# Mutating a minibinder against a zinc-finger domain-containing protein

The target was a transcription factor zinc-finger domain-containing protein from Pseudomonadota, possibly a single domain of it, and the binder was a 75-residue minibinder.

Target sequence: MGARVVCNCAPRAELVRVELAPGLPAQQCEACGGVLLGMADHRHWREAAAVSALPGEAAPALSDSPSARACPACTRLMQRYRAGMTPDFRVDHCPACQLVWLDKGEWQALAQAGLATRLGEIVSAAWQRRVQSDELRARREAGLRSKHGDACIDEIKRVREWLDGQAQRDELIALLRAGW

Starting binder sequence: MSEEERYEAGLKMIDKLLAYAEKAKASGLETGYAWEIEDIVESAKDFLEKYKKTGDSLYVELAEQFYEWLVARSQ

In silico complex, binder last:
Amino acid sequence: MGARVVCNCAPRAELVRVELAPGLPAQQCEACGGVLLGMADHRHWREAAAVSALPGEAAPALSDSPSARACPACTRLMQRYRAGMTPDFRVDHCPACQLVWLDKGEWQALAQAGLATRLGEIVSAAWQRRVQSDELRARREAGLRSKHGDACIDEIKRVREWLDGQAQRDELIALLRAGW
Amino acid sequence: MSEEERYEAGLKMIDKLLAYAEKAKASGLETGYAWEIEDIVESAKDFLEKYKKTGDSLYVELAEQFYEWLVARSQ
């Protein structure tokens, strides 16, 4: 009986071995459907895998659960990393054990978004800075939509996209401000 | 220690966690984990509820680990 690996929701039940993709072993809690994945196994799989798309199971609706988690192997608090998706979720990572926990449906969501091979990037400072920057921009946009209405902001975004394609962008912006 | 006494001891530990969480939140710059303190407290409460329902001391051990983490980060 090696060391017991437990789910926080069912700590007396053993996790069962599963395969998240061909050649990618993981362990799953049958009570909640969450999976525990080793970063070494993921790296080996990624280096061996073709870049082709994974099988397309529909991603189930994701729970917005803000729960902190203990590592199933060592019980230390896992660190939480934003995937940066819509809808977003957090991946739990234990740096001491190099294990990642994914709630039910989150692996499939990563696969659908083409991010299944990028788990190592997701648990990086650079990725988290990008996610935070995107979130701040999204909050500002939500405030603008609340203030000016969705139709107005949609139109502004369309105009901005068009301007980004124009060689005379700065001159066109000046015309918009001042007229002629 | 009786089951009720362990649960009451767990509630006192939760009160300590809440006090540290409020102090960390009030300081505003304690760590990059300030936004997670409330999640940690919620999880510790959940573990203590499971302890009350099951009598399984593993849940108290998990809550104690989260308390130790908060104390270490709140200094």
């Amino acid at each position: 009986m090696g060391a017991r690996v437990v789910c926080n929701c069912a700590p007396r039940a053993e996790l069962v071995r599963v395969e998240l993709a061909p050649g990618l072993p993981a362990q799953q809690c049958e009570a909640c459907g969450g999976v525990l994945l080793g970063m070494a196994d993921h790296r080996h799989w990624r280096e061996a895998a073709a870049v082709s798309a994974l099988p397309g199971e529909a991603a189930p609706a994701l729970s917005d659960s803000p729960s902190a988690r203990a590592c199933p192997a060592c019980t230390r608090l896992m660190q939480r990393y934003r995937a940066g998706m819509t809808p977003d979720f957090r991946v739990d990572h234990c740096p001491a054990c190099q294990l990642v926990w994914l709630d039910k449906g989150e692996w499939q969501a990563l696969a659908q978004a083409g991010l299944a091979t990028r788990l190592g990037e997701i648990v990086s400072a650079a990725w988290q800075r990008r996610v935070q920057s995107d979130e701040l921009r999204a909050r500002r946009e939500a405030g603008l939509r609340s203030k000016h209405g969705d139709a107005c902001i949609d139109e502004i975004k369309r105009v901005r996209e068009w301007l980004d394609g124009q060689a005379q962008r700065d001159e066109l912006i000046a015309l918009l401000r001042a007229g002629w | 220690m009786s089951e009720e006494e362990r649960y009451e001891a767990g509630l006192k530990m939760i009160d300590k966690l809440l006090a540290y969480a409020e102090k960390a939140k009030a300081s505003g710059l304690e760590t990059g984990y300030a936004w997670e303190i409330e999640d940690i407290v919620e999880s510790a409460k959940d573990f203590l509820e499971k302890y009350k329902k099951t009598g399984d001391s593993l849940y108290v051990e998990l809550a104690e680990q989260f308390y130790e983490w908060l104390v270490a980060r709140s200094q």

Nothing was assayed: all structures and effects on binding were predicted by a model.

The site consisted mostly of target loops. On the binder's second helix, D39 lay against target P66 and formed a salt bridge with R80, while S43 touched target A68 and hydrogen-bonded to its backbone. Binder D56, in a loop, paired with target R12. On the third helix, L58 met target R12, L62 met target A70 and T75, and Q65 met target T75. Binder F66 covered target A68, R69, A70 and L77, and binder W69 also leaned on L77.

## Step 1: S to K at position 43, F to D at position 47

These mutations appeared detrimental to predicted binding. The variant could not be placed reliably on the target. Lysine may have been too long to replace the serine beside target A68, although the new charge at position 47, previously without a steady contact, could also have mattered.

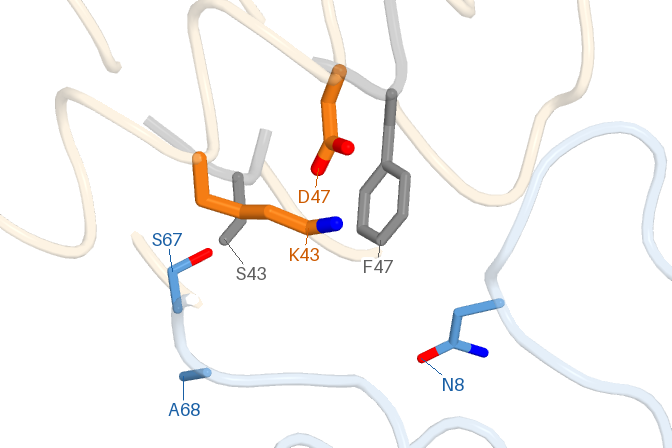
S to K at position 43 and F to D at position 47, with old side chains gray, new ones orange, and target N8, S67 and A68 blue. Here and below, any dashes link polar atoms that lie close in one sampled model; only those that persist from model to model count as bonds in the text.

## Step 2: F to R at position 47, Y to F at position 59

Relative to the best design so far, still the start, this pair weakened the predicted association. Binder F47 had no stable partner and Y59 only grazed target N8 and C9. With the variant's placement uncertain, the contacts did not explain the loss.

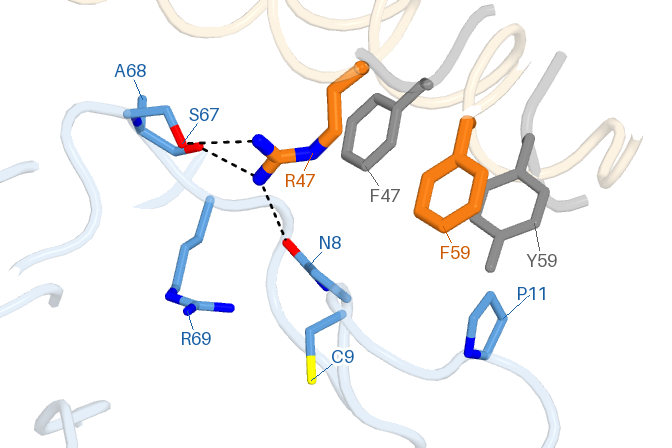
F to R at position 47 and Y to F at position 59, near target N8, C9 and A68.

## Step 3: S to D at position 43, L to Q at position 62

Carrying these mutations, the binder formed a weaker modelled interaction than the start, with no dependable arrangement. Aspartate removed the hydroxyl beside the target A68 backbone, and glutamine made the side chain facing target A70 and T75 polar. Either could have been costly.

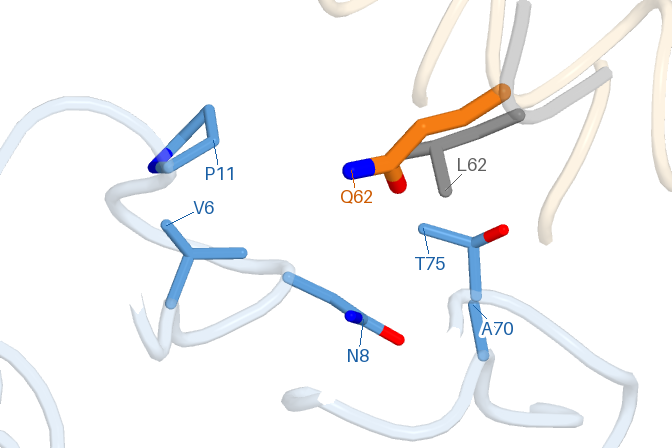
L to Q at position 62, overlaid on the earlier pose beside target A70 and T75.

## Step 4: E to W at position 36, F to E at position 66

This set underperformed the start in the predictions and gave no settled complex. Binder E36, in a loop, had merely brushed target R80, whereas F66 had lain within the interface. A carboxylate probably suited the nonpolar side chains of target A68, A70 and L77 poorly, though its effect was not isolated.

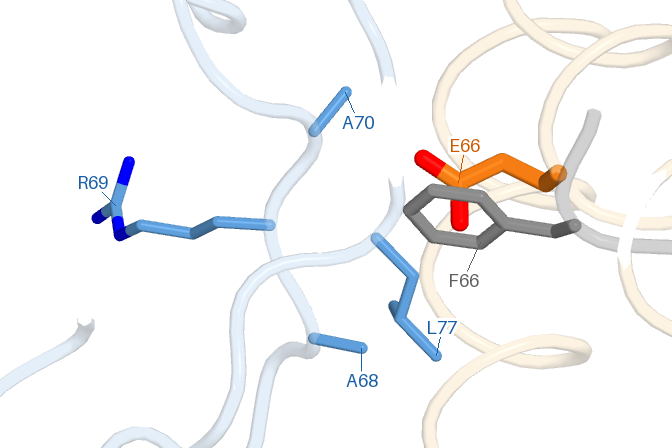
F to E at position 66, overlaid on the earlier pose beside target A68, R69, A70 and L77.

## Step 5: F to Y at position 66, W to R at position 69

With these mutations, the binder was expected to be a looser partner, and its position became uncertain. Both original rings had rested on target L77, so adding a hydroxyl and a charge may have spoiled that leucine's hydrophobic cover.

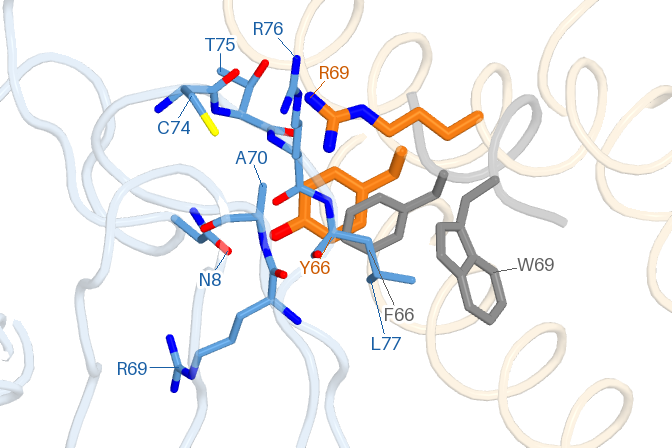
F to Y at position 66 and W to R at position 69, overlaid on the earlier pose near target R69, A70 and L77.

## Step 6: Y to R at position 33, F to H at position 66

This pair weakened computed binding, leaving no trustworthy new contacts. Binder loop residue Y33 had not engaged the target steadily. Histidine kept a ring at position 66, but a more polar one, perhaps less suited to target A68 and L77.

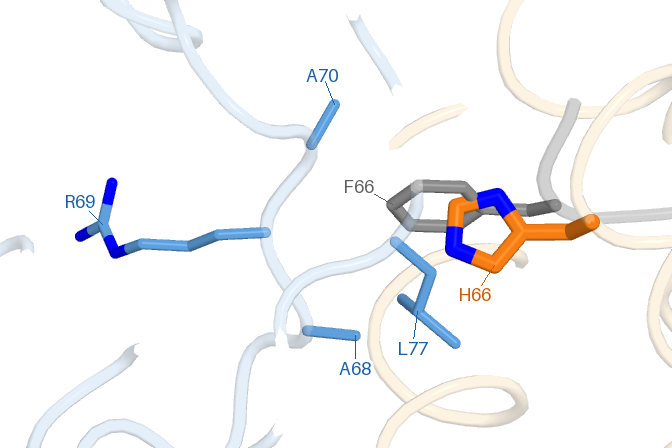
F to H at position 66, overlaid on the earlier pose beside target A68, R69, A70 and L77.

## Step 7: D to E at position 56, F to D at position 66

These mutations appeared harmful to predicted binding, and no clear binding geometry emerged. Glutamate preserved the charge that had paired with target R12 but lengthened its reach. Aspartate, which is costly to remove from water, plausibly made a poor substitute for the ring against target L77.

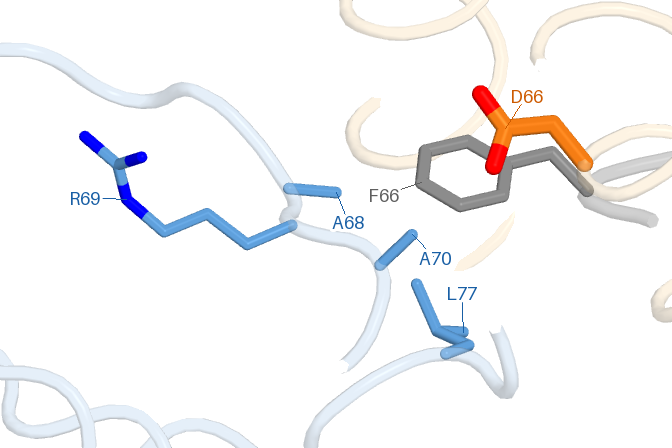
F to D at position 66, overlaid on the earlier pose beside target A68, R69, A70 and L77.

## Step 8: F to E at position 66, W to Y at position 69

Relative to the start, this pair weakened the modelled association and left the complex ill defined. Of the binder rings that had touched target L77, one became an acid and the other shrank, which likely reduced nonpolar burial.

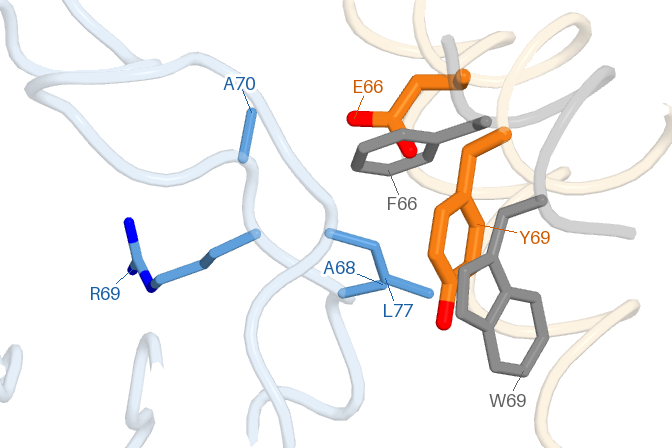
F to E at position 66 and W to Y at position 69, overlaid on the earlier pose near target A68 and L77.

## Step 9: D to L at position 39, F to S at position 47

Carrying these mutations, the binder made a weaker predicted interaction, so the start remained the best design so far. The variant had no reliable placement. Leucine could not reproduce the salt bridge to target R80, and serine may have made the second helix less stable.

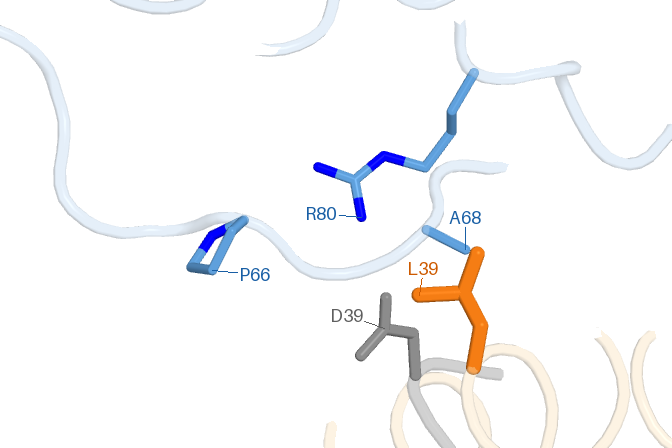
D to L at position 39, near target P66, A68 and R80.

## Step 10: A to P at position 34, K to M at position 50

This set far outperformed the start in the predictions, and both mutations were carried forward. Binder A34 had lacked a steady contact, but P34 nestled against target Q79 and made a backbone-to-backbone hydrogen bond with R80. Proline restricts the backbone and may have shaped the loop to meet this target strand. On the second helix, K50 had skimmed target N8 and C9, and M50 touched N8 and A10 just as lightly. The contacts pointed toward proline, but neither mutation was tested alone.

Elsewhere, binder E36 gained a salt bridge with target R90, D46 reached target S67, and L58 reached target A70. Binder L62 left target T75, and F66 left target R69 and A70.

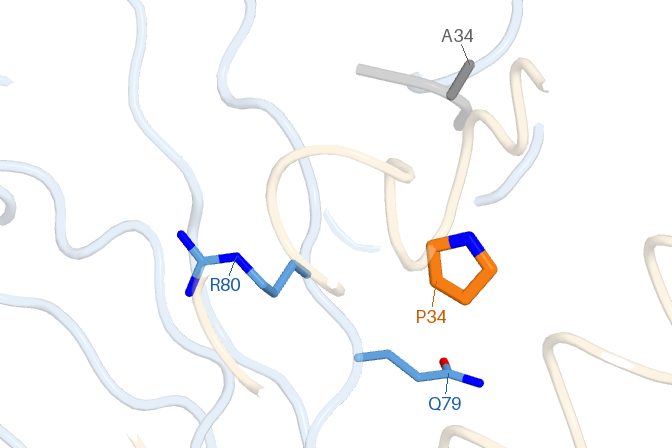
A to P at position 34 beside target Q79 and R80, with the old binder overlaid on the new pose.

## Step 11: E to K at position 36, F to W at position 66

With these mutations, the binder was expected to be a far looser partner than the step 10 design, and it could not be positioned with confidence. Lysine reversed the charge facing target R90, probably replacing attraction with repulsion. Tryptophan may also have crowded target A68 and L77.

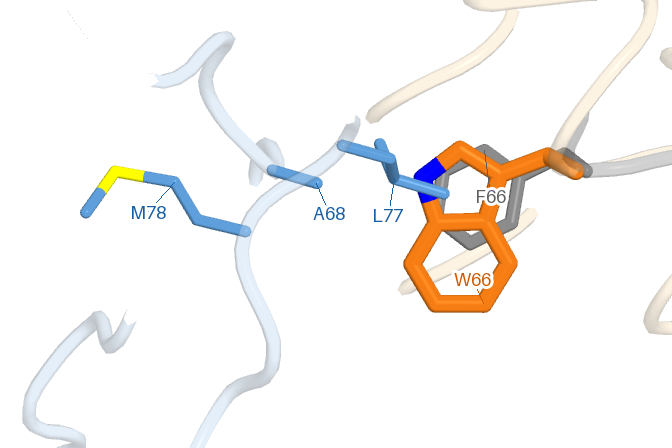
F to W at position 66, overlaid on the earlier pose beside target A68, L77 and M78.

## Step 12: L to S at position 62, F to Y at position 66

This pair greatly weakened computed binding and left the interface unresolved. Binder L62 had covered target A70 and L77, one helical turn from F66. A small serine and a hydroxyl-bearing ring presumably made that face less complete and less hydrophobic.

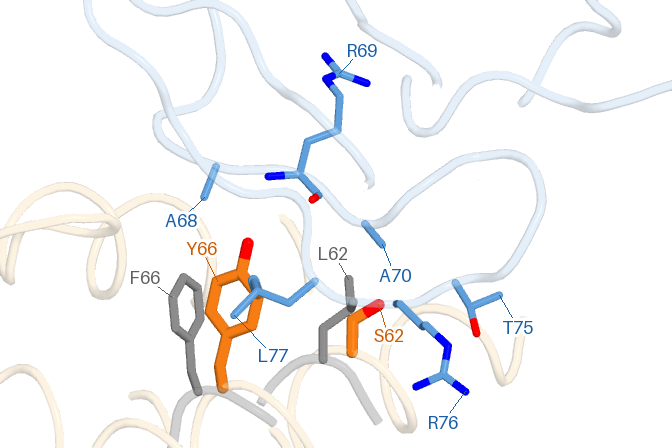
L to S at position 62 and F to Y at position 66, near target A68, A70 and L77.

## Step 13: P to A at position 34, L to E at position 58

These mutations appeared highly detrimental to predicted binding, with no credible bound arrangement. Alanine removed the proline beside target Q79 and R80, while glutamate put a charge where leucine had met target A70 and T75. Either could explain the loss, which binder M50 did not prevent.

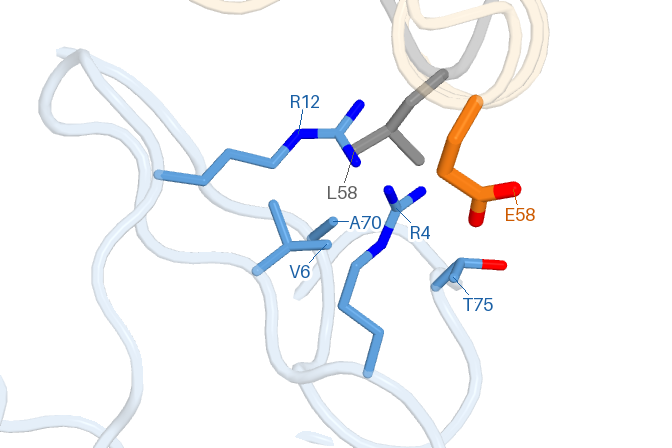
L to E at position 58, overlaid on the earlier pose near target R12, A70 and T75.

## Step 14: Y to D at position 33, F to Y at position 66

Relative to the step 10 design, this pair weakened the predicted association and was not kept. Binder Y33 had by then rested against target Y81 and Q128, but D33 reached only Q128. Binder Y66 retained phenylalanine's contacts with target A68 and L77, while L58 lost target T75. Tyrosine could thus be accommodated at position 66, suggesting that the missing ring at position 33 contributed.

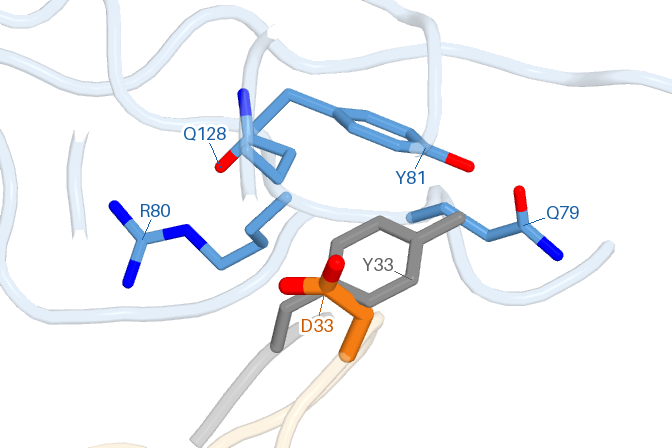
Y to D at position 33, near target Y81 and Q128.

## Step 15: W to Y at position 35, F to L at position 66

Carrying these mutations, the binder formed a stronger modelled interaction and became the best design so far. In the binder loop, Y35 kept tryptophan's contacts with target L77, M78 and Q79, including the hydrogen bond to the M78 backbone, but gave up R80. Binder L66 held target L77 and released A68.

Binder F47 now met target A68 and L62 gained target R69, although L58 lost target T75. The smaller side chains may have let neighbouring residues settle closer, but their separate contributions remained unknown.

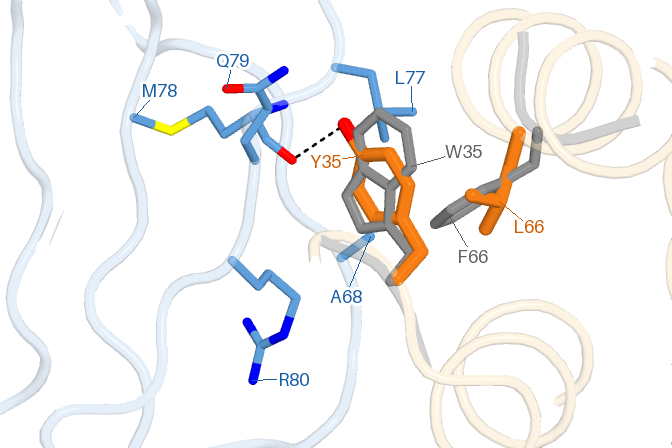
W to Y at position 35 and F to L at position 66, near target A68, L77, M78, Q79 and R80.

## Step 16: Y to Q at position 33, Q to E at position 65

This set underperformed the step 15 design in the predictions. Binder Y33 had lain against target Y81, A125 and Q128, whereas Q33 touched only Q128, adding a hydrogen bond to it. Binder E65 kept glutamine's contact with target L77 and the hydrogen bond to its backbone, and turned a contact with R76 into a salt bridge. The new polar interactions apparently did not repay the lost aromatic packing.

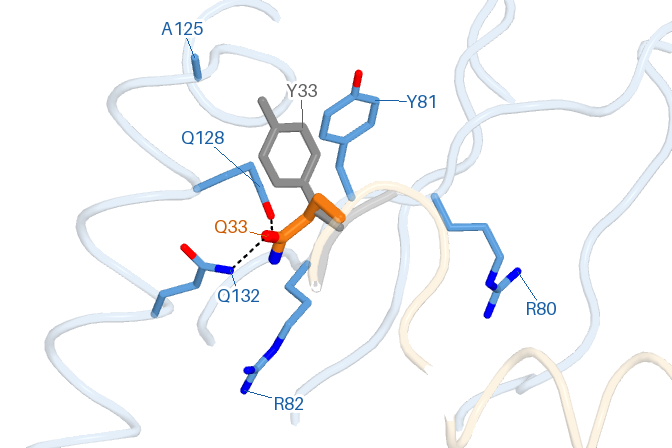
Y to Q at position 33, near target Y81, A125 and Q128.

## The resulting design and the target's preferences

The best design overall came from step 15 and was predicted to bind far better than the start. It carried A to P at position 34, W to Y at position 35, K to M at position 50 and F to L at position 66.

Final binder sequence: MSEEERYEAGLKMIDKLLAYAEKAKASGLETGYPYEIEDIVESAKDFLEMYKKTGDSLYVELAEQLYEWLVARSQ

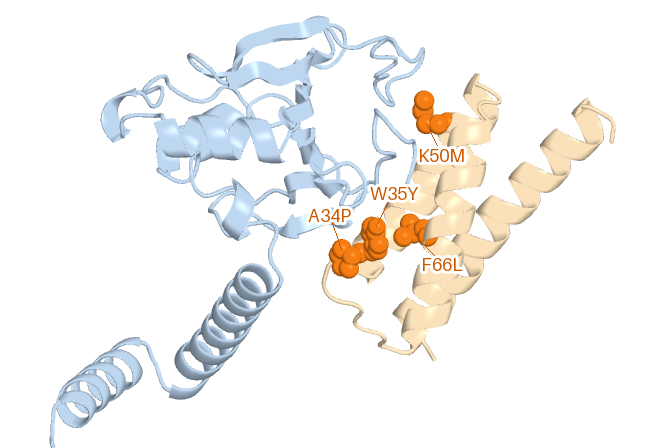
The whole final complex, with the target pale blue, the binder pale orange and side chains that differ from the start as orange spheres.

The predictions favored a binder loop fitted to the target strand around Q79 to Y81: an aromatic ring at position 33, proline at 34, and tyrosine at 35 bonded to the target M78 backbone. In the favored design, binder acids faced target arginines, with E36 and D39 at R90 and D56 at R12. Binder S43, Y59 and Q65 hydrogen-bonded to the target backbone at A68, N8 and L77, respectively, and binder D46 bonded to target S67.

They also favored a hydrophobic face over target A68, A70 and L77, supplied by binder F47 and leucines at 58, 62 and 66. They disfavored variants with charged or polar residues on that face, tryptophan at 66, lysine at 36, a charge at 43, or no ring at 33. Because every mutation came paired with another, these preferences for single positions remain inferences.